Nanobody design against a Lupinus knottin

The binder covers a largely hydrophobic stretch of strands on the target, a Lupinus knottin of the scorpion toxin type, along with neighbouring loops and the edge of a helix. All structures and changes in binding described here come from computation, and none has been measured.

Target sequence: MAEAFVKKMTLFIVVTLLVWKIQPAECNALNYPLSPCSQPDCMDNCKRILRELYIIGFCANISSCICIYI

Starting nanobody: DVQLVESGGGLVHPGGSLRLSCAASGRTSNIRVMGWFRQAPGKDREFVAAIILRSGSTYYADSVQGRFTISRDNDKNSVYLQMNSLKPEDTAVYYCAAAVVEEDDGILYVYDYWGRGTQVTVSS

Modelled complex:
Amino acid sequence: MAEAFVKKMTLFIVVTLLVWKIQPAECNALNYPLSPCSQPDCMDNCKRILRELYIIGFCANISSCICIYI
Amino acid sequence: DVQLVESGGGLVHPGGSLRLSCAASGRTSNIRVMGWFRQAPGKDREFVAAIILRSGSTYYADSVQGRFTISRDNDKNSVYLQMNSLKPEDTAVYYCAAAVVEEDDGILYVYDYWGRGTQVTVSS
Repeated sequence: MAEAFVKKMTLFIVVTLLVWKIQPAECNALNYPLSPCSQPDCMDNCKRILRELYIIGFCANISSCICIYI
Repeated sequence: DVQLVESGGGLVHPGGSLRLSCAASGRTSNIRVMGWFRQAPGKDREFVAAIILRSGSTYYADSVQGRFTISRDNDKNSVYLQMNSLKPEDTAVYYCAAAVVEEDDGILYVYDYWGRGTQVTVSS
């Protein structure tokens, strides 16, 4: 009885994870206030904050750096 | 590796329109973000627009918001920049860029690729 329940829960977890892999939001964004924003400074700050998750950073305006990450 | 080729640049009068294209080739399956940057003579390169390829989410520099539209064609591994209501200050070389994420032994690596650029000139 307990083994059958655990196997059903394991299958449900695996199927749920596979569905997330099929339709994941692979990239996220955050707004990092940076004034003045320059392209090099934005990228450097995004890399520092996000480290291995960093993908790219860009200035939307003189005071806003957008970091895209995994 | 990824190769990016821009096209569609040219000379237009103020108020005119242009459509830039960027075709990606090579190992394109791991491209996560594509976008456009521009560099005017004597100025630093600046962000223009970006699109997250899977979700279609778009981001724009404030200076182009409402005038430029980035779009994608996943079947052609291409992105486009529709530029409307062009102003002399939009004159620059426009570069396509792509951010690629690769995984090796559980570690993620991010690589940036750039095209050679296409000239856009907005002049009376």

Residues are numbered sequentially along each chain, without an antibody scheme. At the start, binder Phe47, Ala50 and Tyr59 gather around target Phe58, while CDR3 lies against target Ile55 and Ile70. Binder Arg32 and Arg54 form salt bridges with target Glu26, and binder Asp62 hydrogen-bonds to target Ala60 and Asn61. This design is the first lead.

Carrying Leu108→Lys, the binder is predicted to hold the target about as well as the starting design does. Lysine keeps this CDR3 position against target Ile70, probably through the hydrocarbon part of its side chain, and binder Val33 gains a contact with target Ile56. The change is not kept.

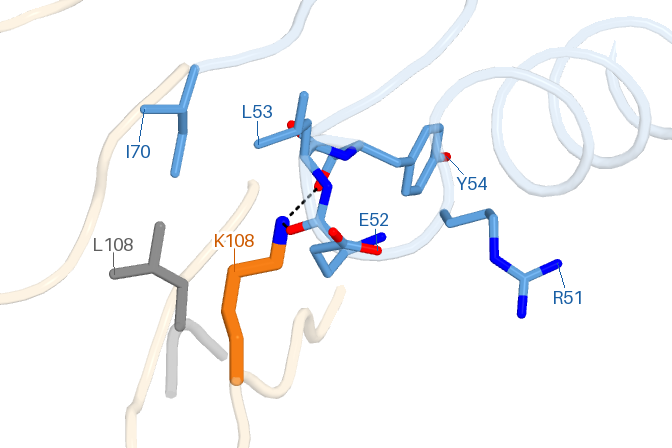
Leu108→Lys, with the old side chain in gray, the new one in orange, and target Arg51, Glu52, Leu53, Tyr54 and Ile70 in blue. Each close-up shows one of several predicted models, with close polar atoms joined by dashes; the text follows the consensus of the predictions, so the two can differ.

Scoring Ala50→Gly suggests poorer binding. The methyl group of this CDR2 alanine rests on target Phe58, and without it no reliable placement of the binder emerges. Glycine may leave a gap beside the ring or loosen the backbone, and alanine stays.

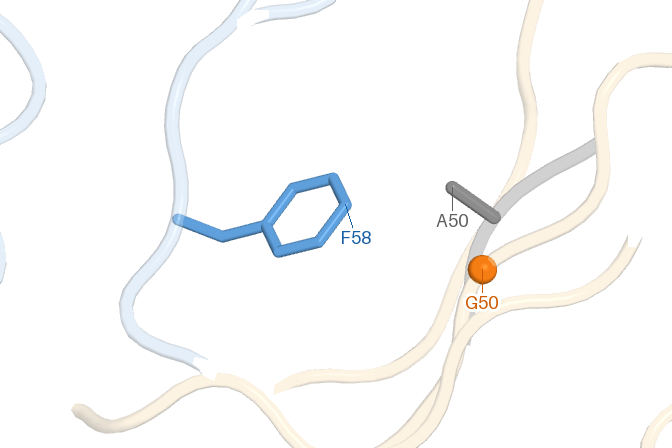
Ala50→Gly beside target Phe58.

The Arg54→Leu variant shows poorer predicted binding. Arginine in CDR2 lies against target Glu26 and pairs with its charge, which leucine cannot do. Loss of that pairing is a plausible cause, although the new complex is too uncertain to confirm it. Arginine is retained.

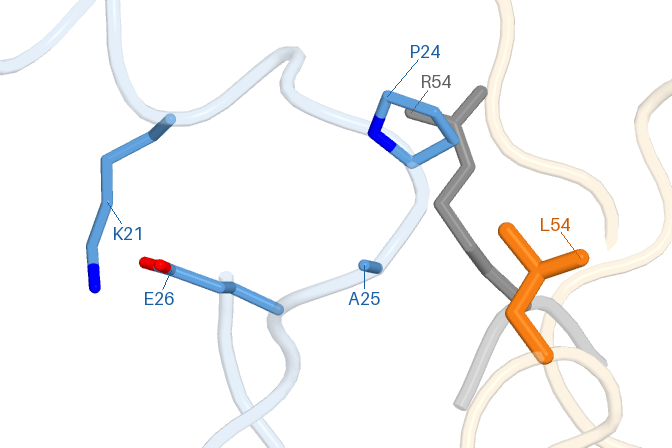
Arg54→Leu with target Lys21, Pro24, Ala25 and Glu26.

In silico, Tyr59→His should lower affinity sharply. The CDR2 tyrosine spans a hydrophobic patch made of target Ala29, Phe58, Ile66 and Ile68. The variant has no dependable bound structure, but a smaller, more polar ring would probably cover this patch poorly. Tyrosine stays.

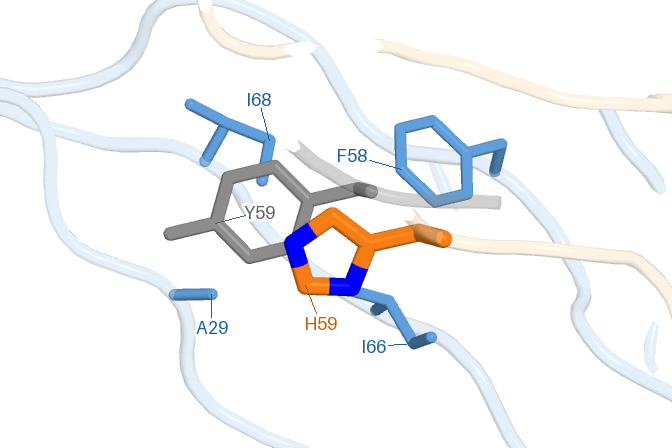
Tyr59→His with target Ala29, Phe58, Ile66 and Ile68.

With Ala99→Arg, the modelled interaction is far weaker than that of the current lead. Alanine, at the base of CDR3, only grazes target Ile55. Where arginine would sit is unresolved, though there may be no room for a long, charged side chain. The change is dropped.

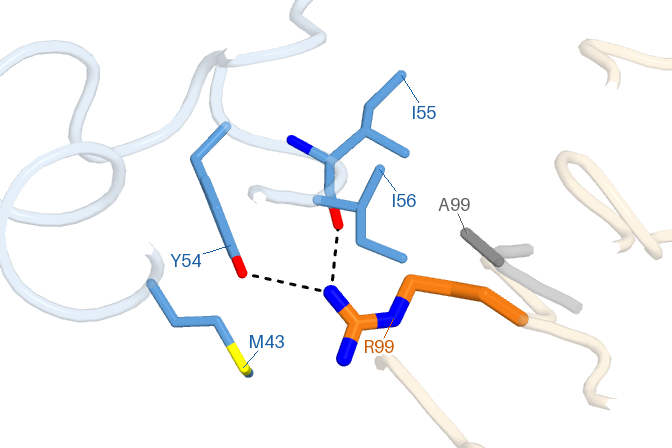
Ala99→Arg with target Met43, Tyr54, Ile55 and Ile56.

Scoring Val110→Phe points to weaker binding. Valine in CDR3 sits against target Ile55, whereas the phenylalanine variant cannot be placed with confidence. The ring may be too bulky for the site, and the starting design remains the current lead.

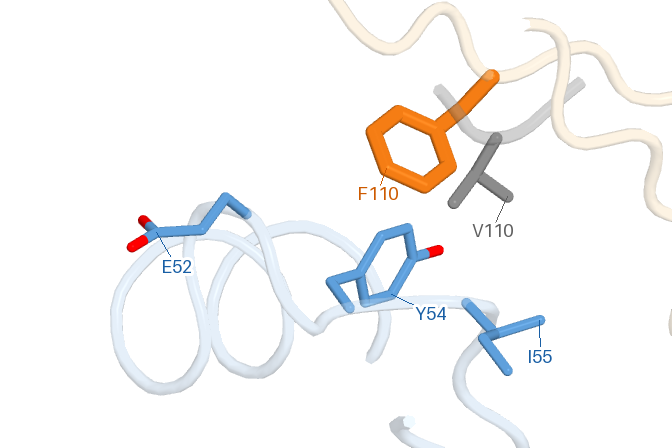
Val110→Phe with target Glu52, Tyr54 and Ile55.

The Leu108→Tyr variant shows better computed binding and becomes the current lead. Tyrosine meets target Ile70 just as leucine does, so the contacts alone do not explain the gain. Its broad ring may cover the isoleucine more fully while presenting a polar tip to water.

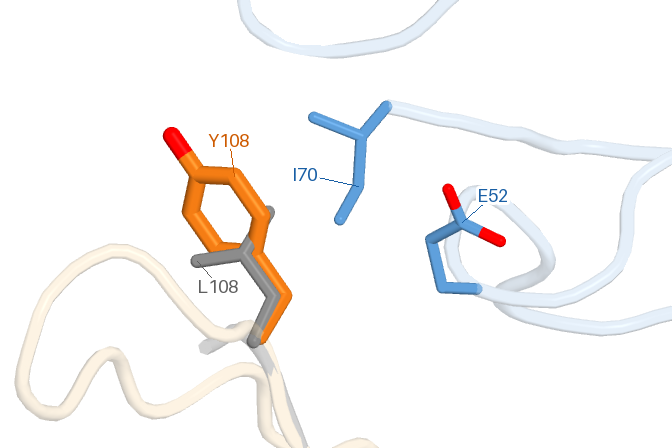
Leu108→Tyr with target Glu52 and Ile70.

Ala50→Pro is expected to lower affinity greatly and is not kept. Alanine's contact with target Phe58 gives way to an uncertain binding arrangement. Proline restricts the backbone and lacks an amide hydrogen, so it may distort the start of CDR2.

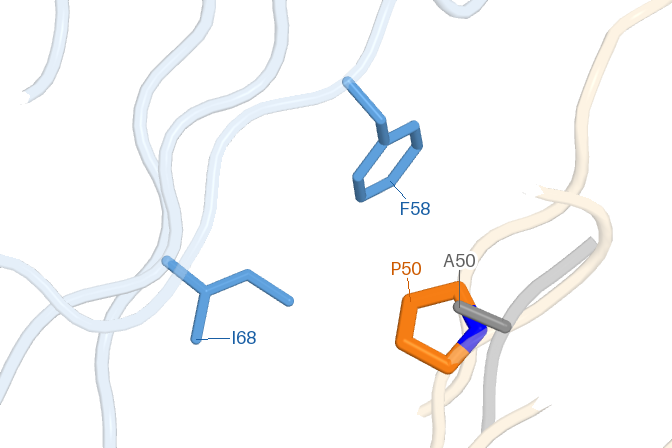
Ala50→Pro with target Phe58 and Ile68.

Carrying Arg54→Met, the binder forms a weaker predicted interaction than the current lead does. The salt bridge to target Glu26 disappears, and methionine merely brushes target Pro24. Together with the leucine result, this suggests that the target loop favors a charged, hydrogen-bonding tip over a hydrophobic one. Arginine stays.

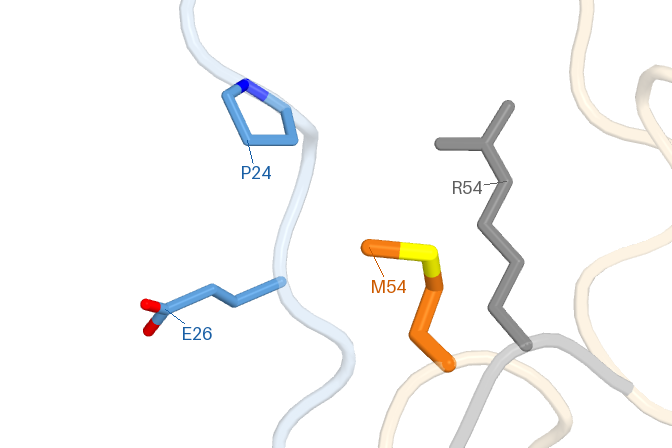
Arg54→Met with target Pro24 and Glu26.

Scoring Arg32→Lys suggests essentially unchanged binding. In the current lead, this CDR1 arginine no longer pairs with target Glu26 and makes only glancing contact with target Cys27. Lysine preserves both that contact and the positive charge, which may be why it is tolerated. The lead keeps arginine.

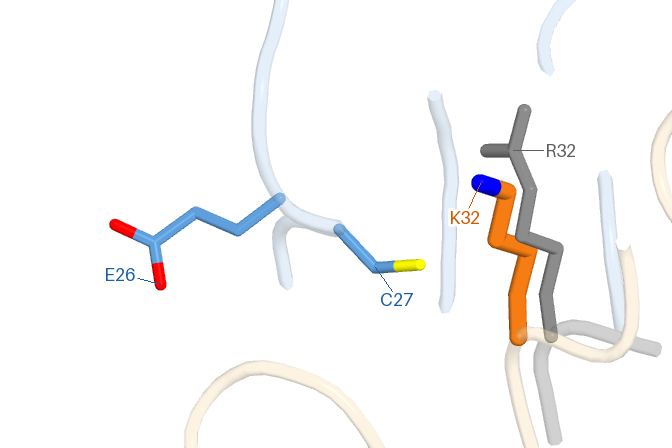
Arg32→Lys with target Glu26 and Cys27.

The Tyr108→Asp variant shows poorer binding in the model and is set aside. Tyrosine's contact with target Ile70 is lost, and aspartate finds no lasting partner, probably because it is too short and polar to cover an isoleucine. A new contact between binder Val33 and target Ile56 does not make up the difference.

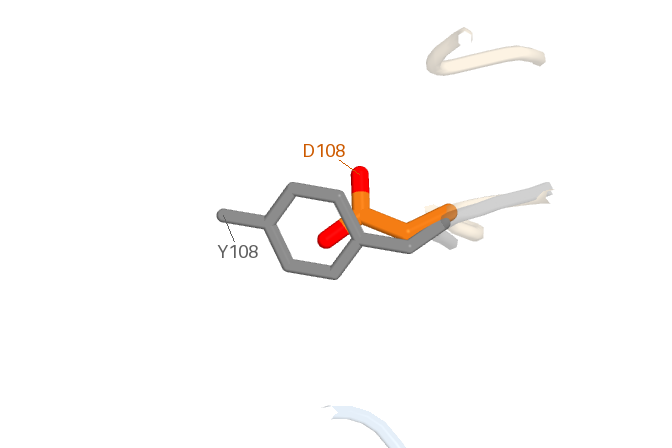
Tyr108→Asp, with the old binder laid onto the new pose and no target residue near enough to be drawn.

In silico, Tyr108→Arg should leave affinity about where it is. Arginine takes over the contact with target Ile70, so an aromatic ring appears unnecessary. Its long chain and flat guanidinium group may offer a comparable surface. Tyrosine remains in the current lead.

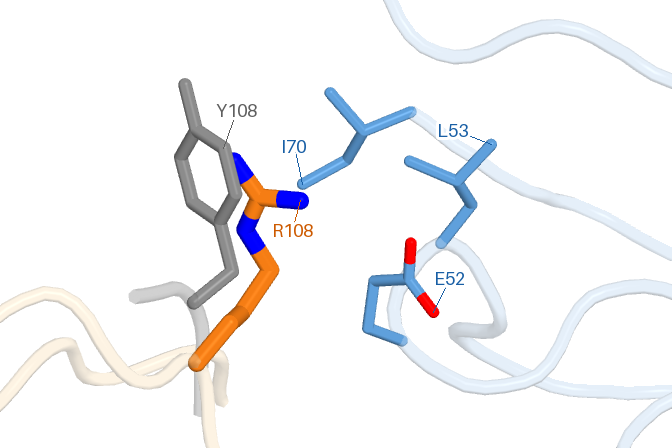
Tyr108→Arg with target Glu52, Leu53 and Ile70.

With Asp112→Trp, the binder is predicted to engage the target far more weakly than the current lead does. Aspartate, near the end of CDR3, only skims target Ile55. Tryptophan yields no trustworthy complex, perhaps because its double ring cannot be accommodated, and it is discarded.

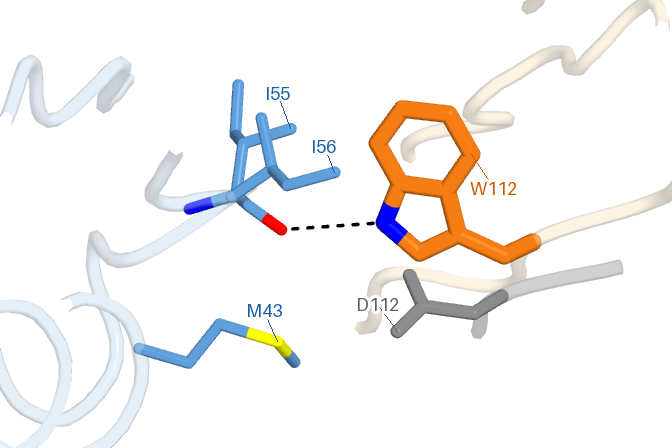
Asp112→Trp with target Met43, Ile55 and Ile56.

Scoring Val110→Ser suggests better binding, and the change joins Tyr108 in the current lead. Serine keeps the contact with target Ile55 and adds a hydrogen bond to the backbone of target Tyr54. Binder Val33 and Ala99 also come to rest on target Ile56, so a small polar residue here may let the surrounding surface settle more closely.

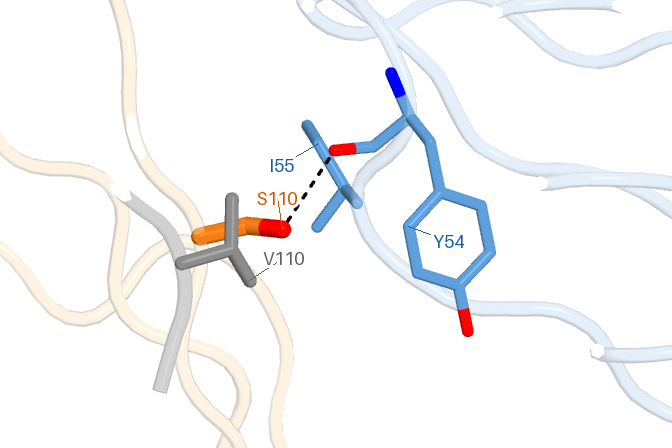
Val110→Ser with target Tyr54 and Ile55.

The Asp112→Leu variant shows better predicted binding and is carried forward as the current lead. Where aspartate makes only marginal contact with target Met43, Ile55 and Ile56, leucine nestles against Met43 and Ile56. Replacing a charge with a moderately sized hydrocarbon plausibly suits these nonpolar neighbours. Elsewhere, binder Arg54 gains contact with target Pro24.

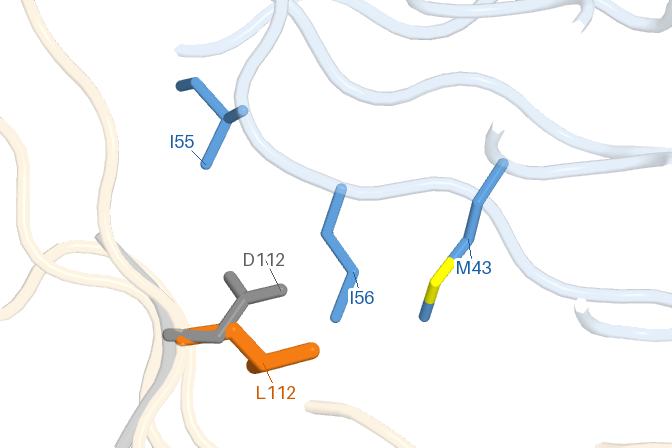
Asp112→Leu with target Met43, Ile55 and Ile56.

By computation, Ser110→Asn should not appreciably alter affinity. Asparagine leans on target Tyr54 but lacks serine's backbone hydrogen bond and its contact with target Ile55, and binder Leu112 loses its hold on target Ile56. That hydrogen bond therefore seems dispensable, and being compact and polar may matter more. Serine is retained.

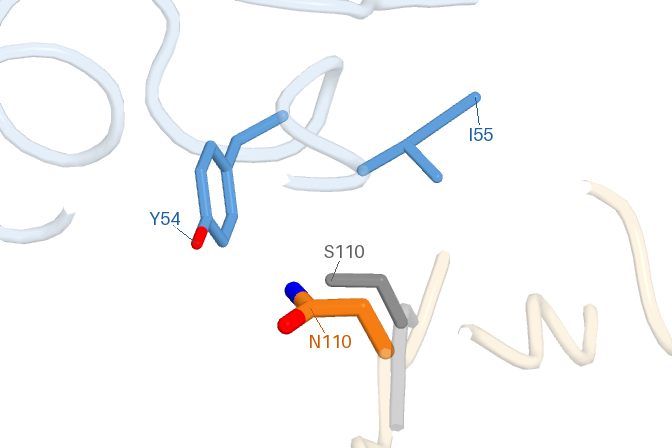
Ser110→Asn with target Tyr54 and Ile55.

Carrying Val33→Arg, the binder forms a far weaker modelled interaction than the current lead does. This CDR1 valine makes a hydrophobic contact with target Ile56. The variant's bound position is uncertain, but arginine would probably force bulk and charge into a nonpolar part of the interface. Valine stays.

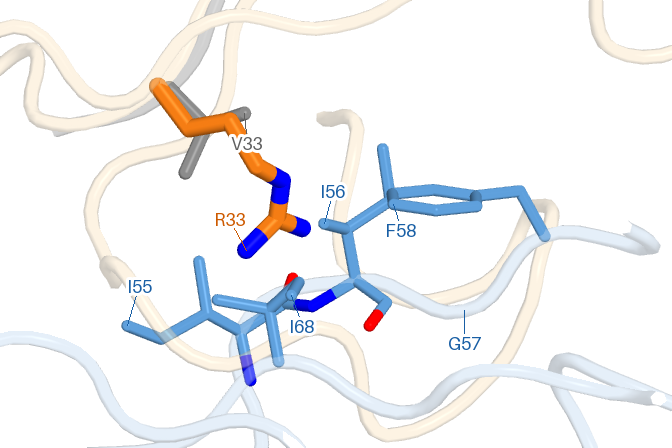
Val33→Arg laid onto the earlier design's pose, with target Ile55, Ile56, Gly57, Phe58 and Ile68.

Scoring Leu112→Phe predicts much poorer binding. Phenylalanine still reaches target Ile56 but loses target Met43. Binder Val33 also parts from target Ile56, and binder Phe37, in the framework, from both target Ile56 and Phe58. The rigid ring may prop the surfaces apart, which would fit the tryptophan result too. Leucine is kept.

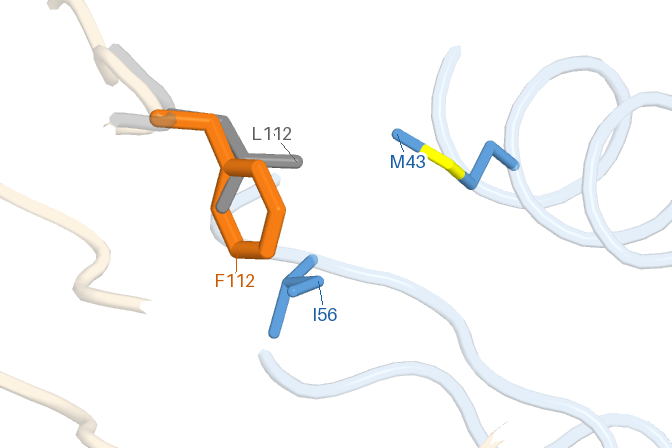
Leu112→Phe with target Met43 and Ile56.

The Ala50→Pro variant, this time made from the lead containing Ser110 and Leu112, again shows far poorer predicted binding. Alanine sits against target Phe58, while proline leaves the complex without a convincing arrangement. The CDR3 changes evidently do not offset the cost, and alanine remains.

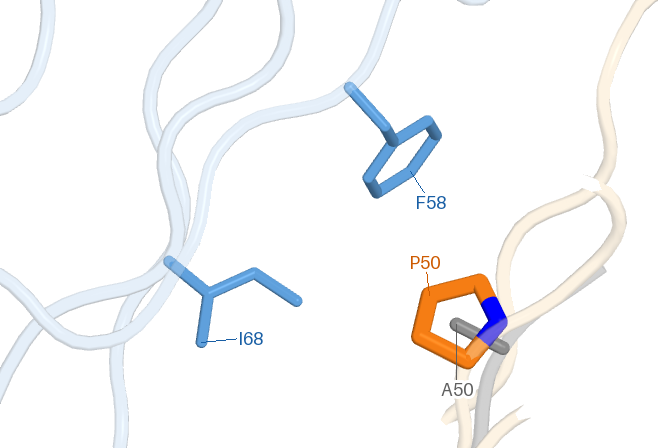
Ala50→Pro with target Phe58 and Ile68.

The best design overall carries Leu108→Tyr/Val110→Ser/Asp112→Leu, all in CDR3. It is predicted to bind far better than the starting nanobody, and its interface is modelled with confidence.

Final sequence: DVQLVESGGGLVHPGGSLRLSCAASGRTSNIRVMGWFRQAPGKDREFVAAIILRSGSTYYADSVQGRFTISRDNDKNSVYLQMNSLKPEDTAVYYCAAAVVEEDDGIYYSYLYWGRGTQVTVSS

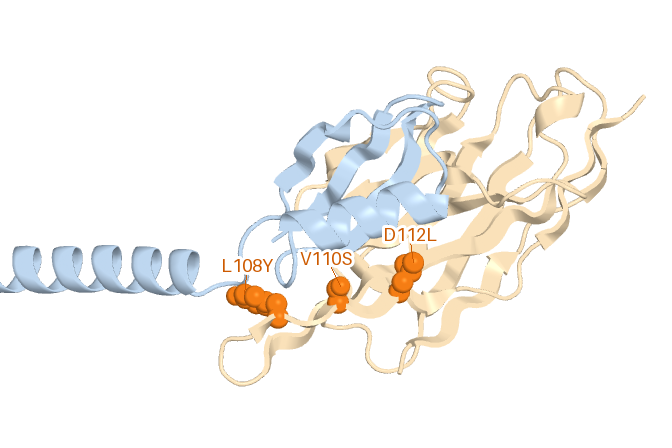
The whole final complex, with the target in pale blue, the binder in pale orange and the side chains that differ from the start as orange spheres.

The predictions favor a binder that covers the target's hydrophobic strands closely without crowding them. Binder Phe37, Phe47, Ala50 and Tyr59 surround target Phe58, with alanine preferred to glycine or proline and tyrosine strongly preferred to histidine. Target Ile56 is best served by aliphatic partners of modest size, namely binder Val33 and Leu112, the latter also reaching target Met43. Binder Ile52 and Val101 extend the hydrophobic cover and Asp62 supplies hydrogen bonds, but these three, like the two phenylalanines, are untested by substitution.

Toward the target's loops, the predictions favor a large side chain such as tyrosine or arginine at binder position 108, against target Ile70, and a compact polar one such as serine or asparagine at 110, beside target Tyr54. Binder position 32 accepts arginine or lysine, while 54 prefers arginine to the hydrophobic alternatives tried. In the final model, binder Arg32 and Arg54 hydrogen-bond to the backbones of target Ala25 and Pro24, respectively, so their initial salt bridges need not be treated as fixed. The binder changes that the predictions advise against are arginine at 33 or 99, aromatic rings at 110 or 112, aspartate at 108 and proline at 50.